Side-chain changes in a minibinder against a DksA/TraR zinc finger protein

The target was a zinc finger DksA/TraR C4-type domain-containing protein.

Target sequence: MPLDASRSEPRTHRLSAQEARQRLEHARDTRLAQLRALAGTGRTADDRFLAEQKAAVEGVLAEIDAAFARVTDGTYGRCEGCGKPVPAERLEILPYTRHCVACRTRTA

Starting binder: SKLEIIREAKEQFLFILDAFIEEVLDEAEGGSITEEEIFERLRREQARNERAWREHMRRARGQ

Predicted starting complex, target first:
């Protein structure tokens, strides 16, 4: 039975710290490249599209920095609303997210 | 899968807003939309961004 290691178990709980850092680094590098591209086209300072994109990218960079701090502190992957683990599949798409879907869609 | 569709779109589409991706992901994980609906929302957003980028690039050329 131990020789059948070709079948990896599905990720059911959490990303490892290494996986989290890899995804956060990729996300950060992508966003920094986007800012450089926007700066290279930004001779028209009053372009609403550029302003929107720049603000969104800057906001994501701030969230990524906060997520790195959570990896360092050992708190990464926990929902800030309920304390339960955020599913790995959600973190693979949005590695800086703070909440599980239940807390994002919570009603009174 | 719903999440794979979203993941692929996030990697491929230019400058799609992360807030938009998060909203679609919330609905997909909540089970409130189908794969077809996800595809349609993502395509619509991509088309919007491409039009905005084309307009921006046209203005940046100074014509």
């Amino acid at each position: 039975m131990p020789l059948d290691a070709s079948r990896s178990e599905p990720r059911t709980h959490r990303l490892s710290a290494q996986e989290a850092r890899q995804r956060l680094e990729h996300a950060r590098d992508t966003r920094l490249a986007q800012l450089r591209a926007l700066a290279g086209t930004g001779r028209t300072a009053d372009d609403r599209f550029l302003a929107e994109q720049k603000a969104a990218v800057e906001g994501v960079l701030a969230e990524i920095d906060a997520a790195f701090a959570r990896v360092t502190d050992g708190t990464y992957g926990r929902c800030e609303g309920c304390g339960k683990p955020v599913p790995a599949e959600r973190l693979e798409i949005l590695p800086y997210t703070r909440h599980c879907v239940a807390c994002r869609t919570r009603t009174a | 899968s719903k999440l794979e569709i979203i993941r692929e779109a996030k990697e491929q589409f230019l400058f799609i807003l992360d807030a938009f991706i998060e909203e679609v992901l919330d609905e997909a994980e909540g089970g409130s939309i189908t794969e077809e609906e996800i595809f349609e929302r993502l395509r619509r957003e991509q088309a919007r961004n491409e039009r905005a980028w084309r307009e921006h690039m046209r203005r940046a050329r100074g014509q």

Every structure and every effect on binding described here came from computation, and none was measured.

Trial 1 made the change F15H, and computed binding went down sharply. The binder's loop residue F15 had rested against target Q34, L38 and Q53, with a backbone hydrogen bond to Q53. The variant could not be placed reliably on the target, which suggested that a smaller, more polar ring suited this position poorly.

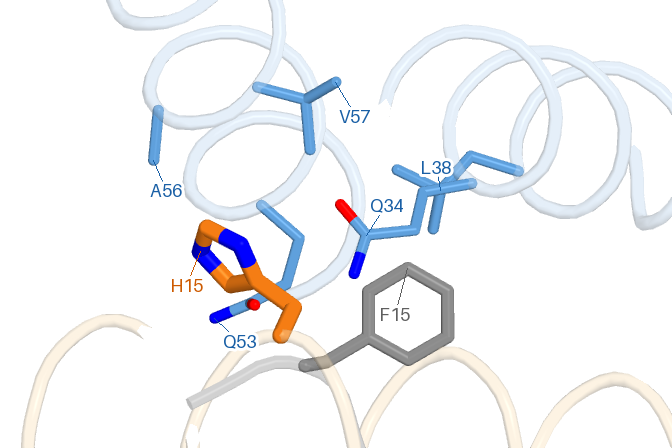
F15H is shown with the old side chain in gray, the new one in orange, and target Q34, L38, Q53, A56 and V57 in blue. Only one of the repeated predictions is pictured each time, with dashes for its possible hydrogen bonds; a bond that most other predictions lack is treated as absent in the text.

Trial 2 tried L3Y in helix 1, and predicted affinity was higher than for the starting binder. Tyrosine met the same target residues as leucine, E89 and I93, perhaps covering them more fully with its broad ring. Binder I6 also reached target I93, while binder E22 lost its salt bridge to target R90. This design became the running best.

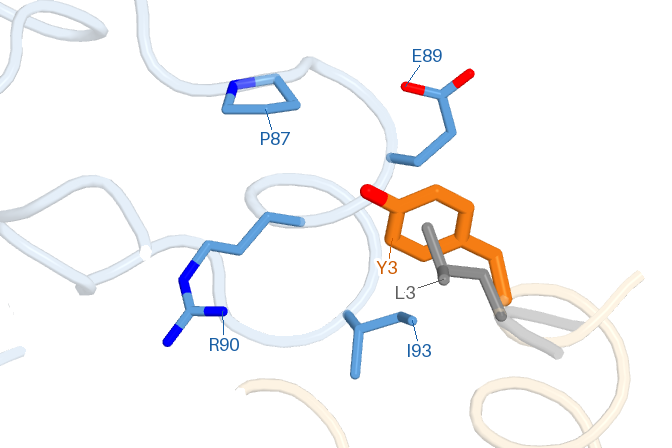
L3Y is shown beside target P87, E89, R90 and I93.

Trial 3 added G30L/A52R, and the result was expected to be a stronger binder. In helix 2, leucine reached target V101 where glycine had made no lasting contact. In helix 3, arginine kept alanine's contact with target F49 and added a salt bridge to target E52. Binder E22 also regained its bridge to target R90. Either change could have supplied the gain, and both were carried forward.

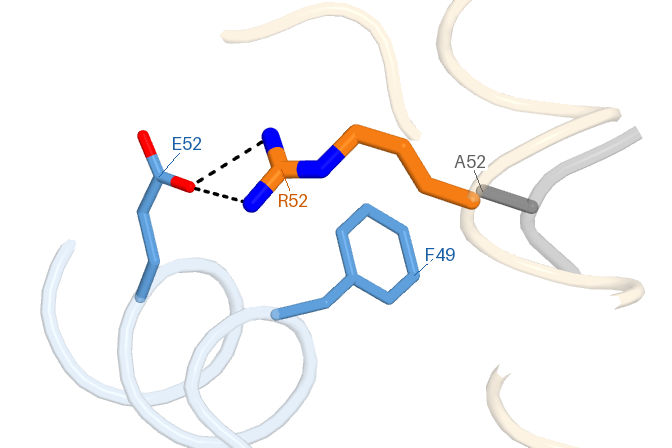
A52R is shown with target F49 and E52.

Trial 4, H56F in helix 3, left predicted affinity about the same. Histidine had hydrogen-bonded to target T41 and D47, whereas phenylalanine lay against T41, D47, F49 and L50. Wider packing may have offset the lost hydrogen bonds. The running best stayed as it was.

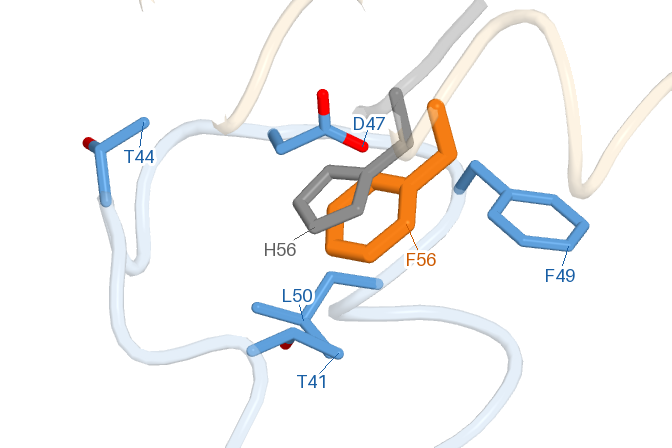
H56F is shown among target T41, T44, D47, F49 and L50.

With R61F in trial 5, computed binding hardly moved. Neither side chain at this loop position near the binder's C terminus engaged the target steadily, and the change was not kept.

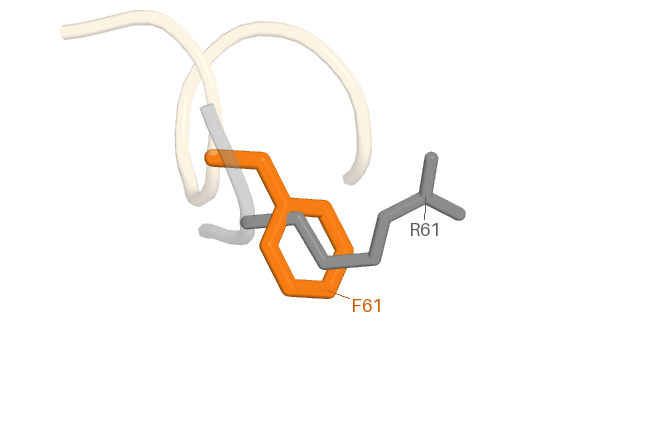
R61F is shown with no target residue near enough to draw.

Trial 6 combined I6P/E22G/L30G, and predicted affinity was far lower. Binder I6 and L30 had touched target I93 and V101, respectively. Binder E22, in helix 2, had formed salt bridges to target R90 and R104 and a hydrogen bond to T97. No dependable bound structure emerged. Proline and glycine both tend to destabilize helices, so damage to the fold may have compounded the loss of these side chains.

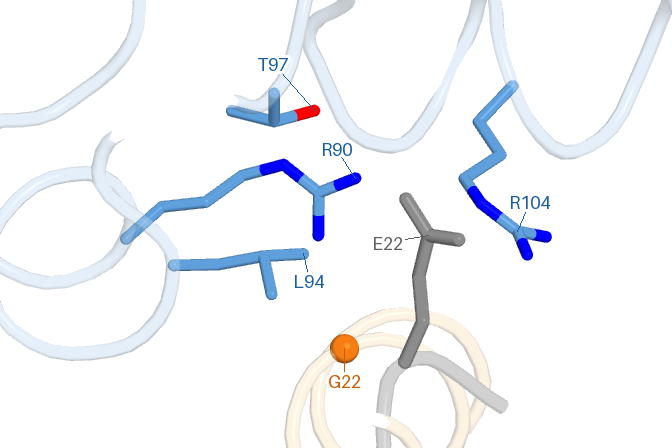
E22G is shown with target R90, L94, T97 and R104.

In trial 7, F15M/E22L/L25A sent computed binding far down. Leucine at position 22 still touched target L94 and R104 but could not make glutamate's salt bridges or hydrogen bond. Binder L25 had nestled against target R90, I93 and L94, whereas alanine only grazed R90. Methionine at position 15 contacted target F49 instead of Q53. Polar and nonpolar contacts were lost together, so no single change could be blamed.

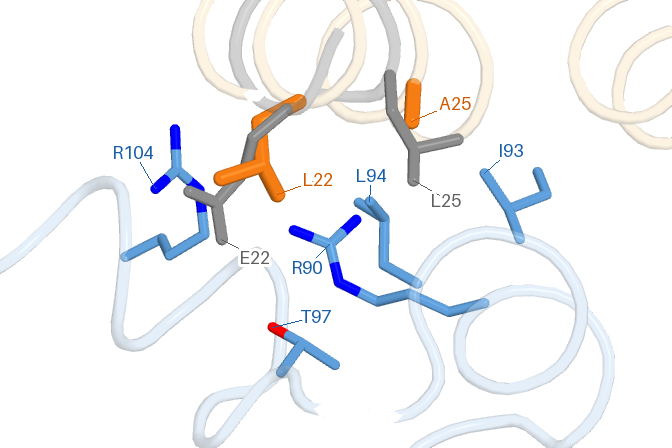
E22L and L25A are shown with target R90, I93, L94, T97 and R104.

Trial 8 introduced D18Y in helix 2, and the variant was expected to be a weaker binder. Aspartate had made a salt bridge to target R31 and a hydrogen bond to Y96. Tyrosine lay against target R31, V60 and Y96 but made neither bond, and binder E22 lost its hydrogen bond to target T97. Added bulk apparently could not replace a matched charge.

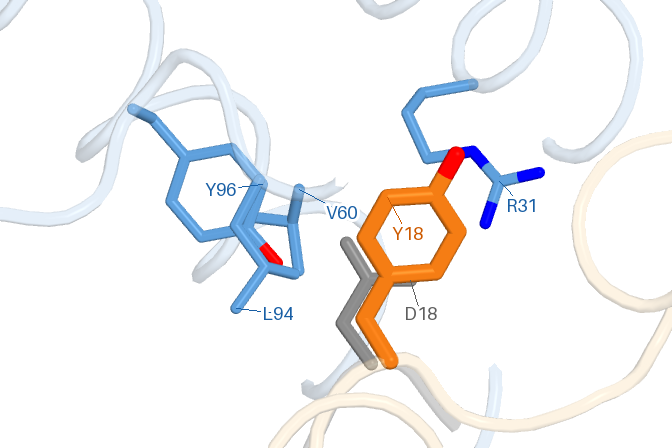
D18Y is shown with target R31, V60, L94 and Y96.

Trial 9 tested R7V/F15Y/L17M, and predicted affinity was lower. Valine traded binder R7's salt bridge with target E92 for contact with I93. In the loop, tyrosine only brushed target Q34 and Q53, losing the backbone hydrogen bond, and methionine gave up binder L17's faint contacts. The share of each change remained unknown.

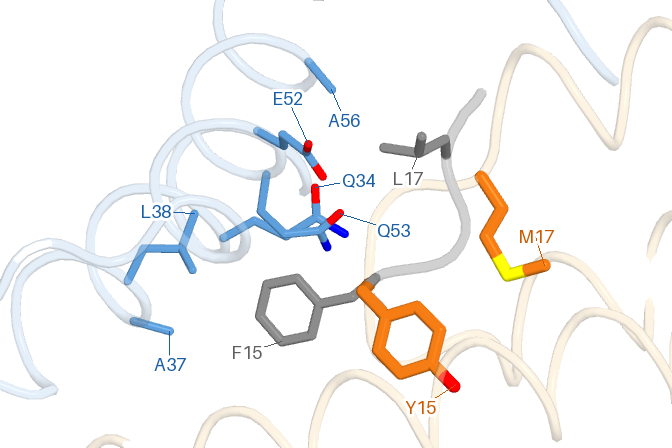
F15Y and L17M are shown with target Q34, A37, L38, E52, Q53 and A56.

After L14Q/L25W/R59K in trial 10, computed binding went down steeply. Tryptophan kept contact with target R90 and I93 but exchanged L94 for E89, and nearby binder E29 lost its salt bridge to target R90. The large ring may have fitted poorly there. However, loop position 14 also lost a backbone hydrogen bond to target Q34, and position 59 a marginal contact with target D46.

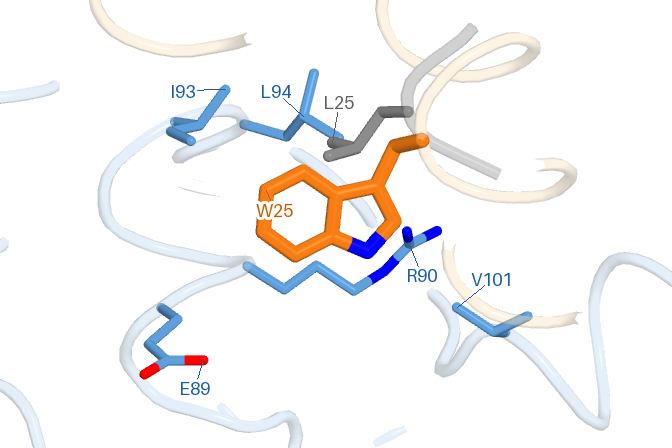
L25W is shown with target E89, R90, I93, L94 and V101.

Trial 11, E11S/M57H, was expected to bind about as well as the running best. Position 11 in helix 1 had no stable partner before or after, while position 57 in helix 3 lost its contact with target T41. The bonds from binder E22 to target R90 and from binder H56 to target T41 also disappeared, at no evident net cost. Neither change was kept.

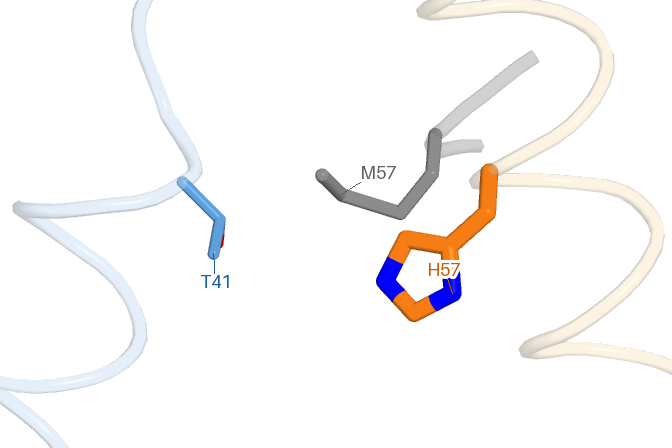
M57H is shown beside target T41.

For I21R/E22K/D26M in trial 12, predicted affinity was much lower. Binder I21 had only skimmed target I93, but binder E22 and D26 had each paired with target R90 and R104. The variant had no trustworthy placement. Removing those acids and adding positive charges to helix 2 probably turned attraction to the arginines into repulsion.

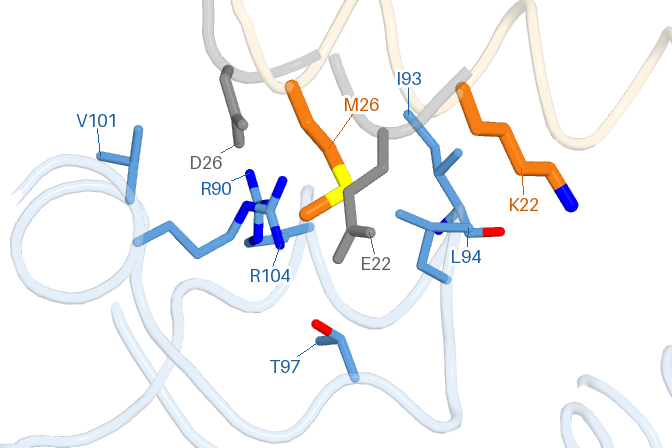
D26M and E22K are shown overlaid on the earlier design's pose, with target R90, I93, L94, T97, V101 and R104.

Trial 13 made the loop change L14V, and computed binding held roughly steady. The backbone hydrogen bond to target Q34 gave way to a glancing contact, suggesting that this bond was dispensable. The running best retained leucine.

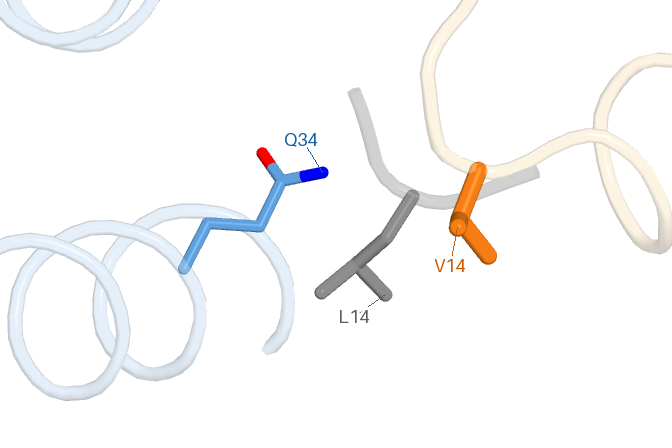
L14V is shown beside target Q34.

In trial 14, Y3F left predicted affinity essentially unchanged. Phenylalanine covered target E89 and I93 as tyrosine had, although binder R7 lost its bridge to target E92. The ring therefore seemed to matter more than the hydroxyl. Tyrosine stayed.

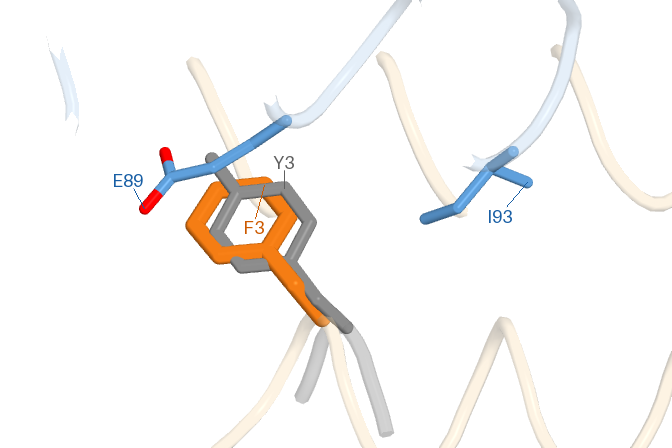
Y3F is shown with target E89 and I93.

Trial 15 brought I6F/F15Y/L30A, giving what was expected to be a weaker binder. Position 6 still met target I93, but tyrosine at position 15 lost hold of target Q53, and alanine scarcely reached target V101. Either loss could have contributed.

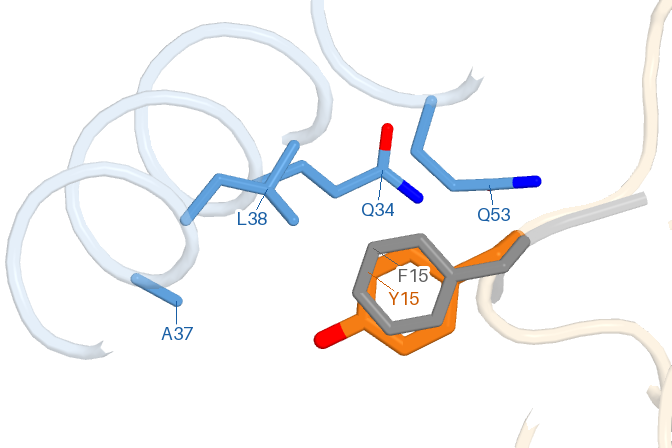
F15Y is shown with target Q34, A37, L38 and Q53.

Trial 16 tried E11N, and computed binding stayed level. Like glutamate and serine at this position, asparagine found no steady partner on the target, and it was not adopted.

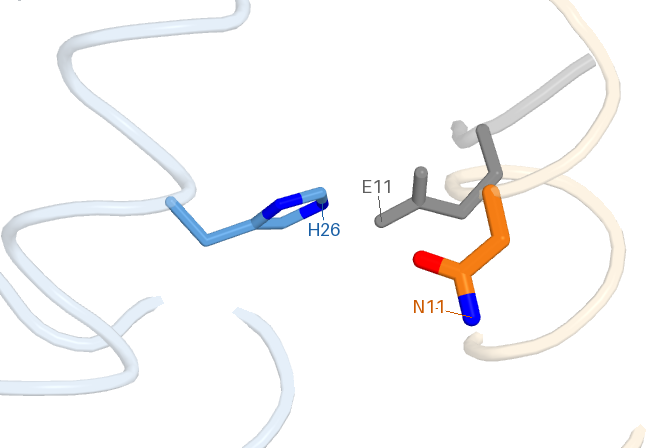
E11N is shown with target H26.

Trial 17 applied L17G/H56F/A60N to the running best, still the design from trial 3, and predicted affinity was higher. Phenylalanine again replaced histidine's hydrogen bonds with packing against target T41, D47, F49 and L50. Glycine shed light loop contacts, and asparagine in helix 3 just reached target T44 and D47. Elsewhere, binder I21 gained contact with target L94, and binder W53 with target Q53. Since H56F alone had been neutral, the gain presumably needed at least one of the other changes, though the contacts did not reveal which. All three were carried forward.

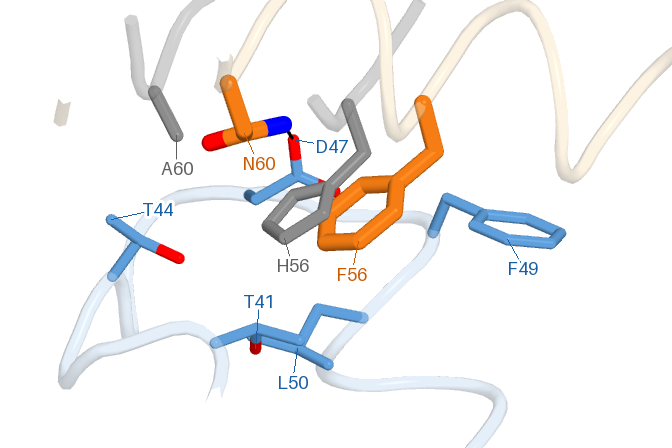
H56F and A60N are shown with target T41, T44, D47, F49 and L50.

With R48K in trial 18, predicted affinity was about equal to that of the new running best. Neither residue at this helix 3 position made lasting contact with the target, and arginine remained.

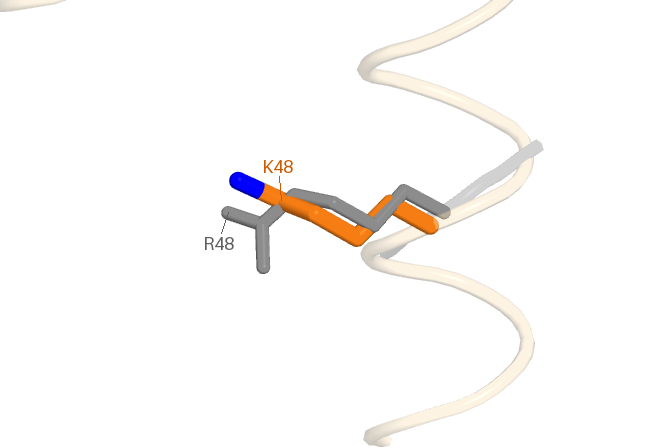
R48K is shown with no target residue within drawing range.

The best design overall came from trial 17. It carried L3Y/L17G/G30L/A52R/H56F/A60N and was expected to be a far stronger binder than the starting design.

Final binder: SKYEIIREAKEQFLFIGDAFIEEVLDEAELGSITEEEIFERLRREQARNERRWREFMRRNRGQ

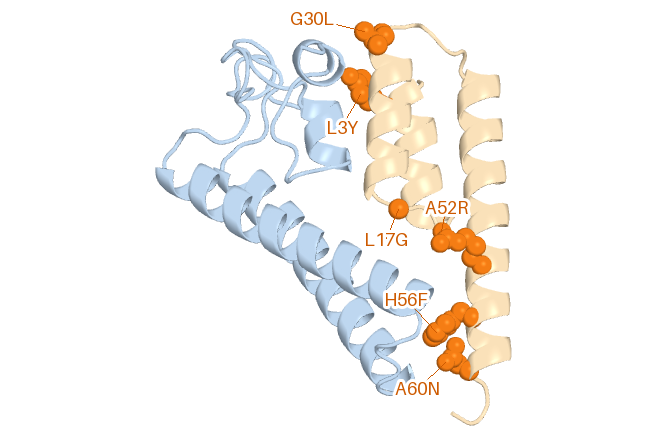
The whole final complex is shown with the target in pale blue, the binder in pale orange, and the side chains that differ from the start as orange spheres.

The predictions favored a binder whose helix 2 offered acids to the target's arginines: D18 for target R31, and E22, D26 and E29 for the patch formed by target R90 and R104. Beside these charges they favored aliphatic side chains, with binder I21 and L25 on the surface around target I93 and L94, and binder L30 on target V101. Helix 1 did best with an aromatic ring at position 3, against target E89 and I93. In helix 3, binder R52, W53 and F56 gathered around target F49, while binder R52 and R59 paired with target E52 and D47, respectively.

The predictions disfavored tyrosine in place of binder D18, as well as designs that removed the acid at position 22, put alanine or tryptophan at 25, or shortened L30, although those changes were only tested in combinations. Every design that replaced binder F15 also fared worse, so phenylalanine was the safer choice even though it was not among the final design's steady contacts. The substitutions tried at binder positions 11, 48 and 61, which did not engage the target, made little difference to computed binding.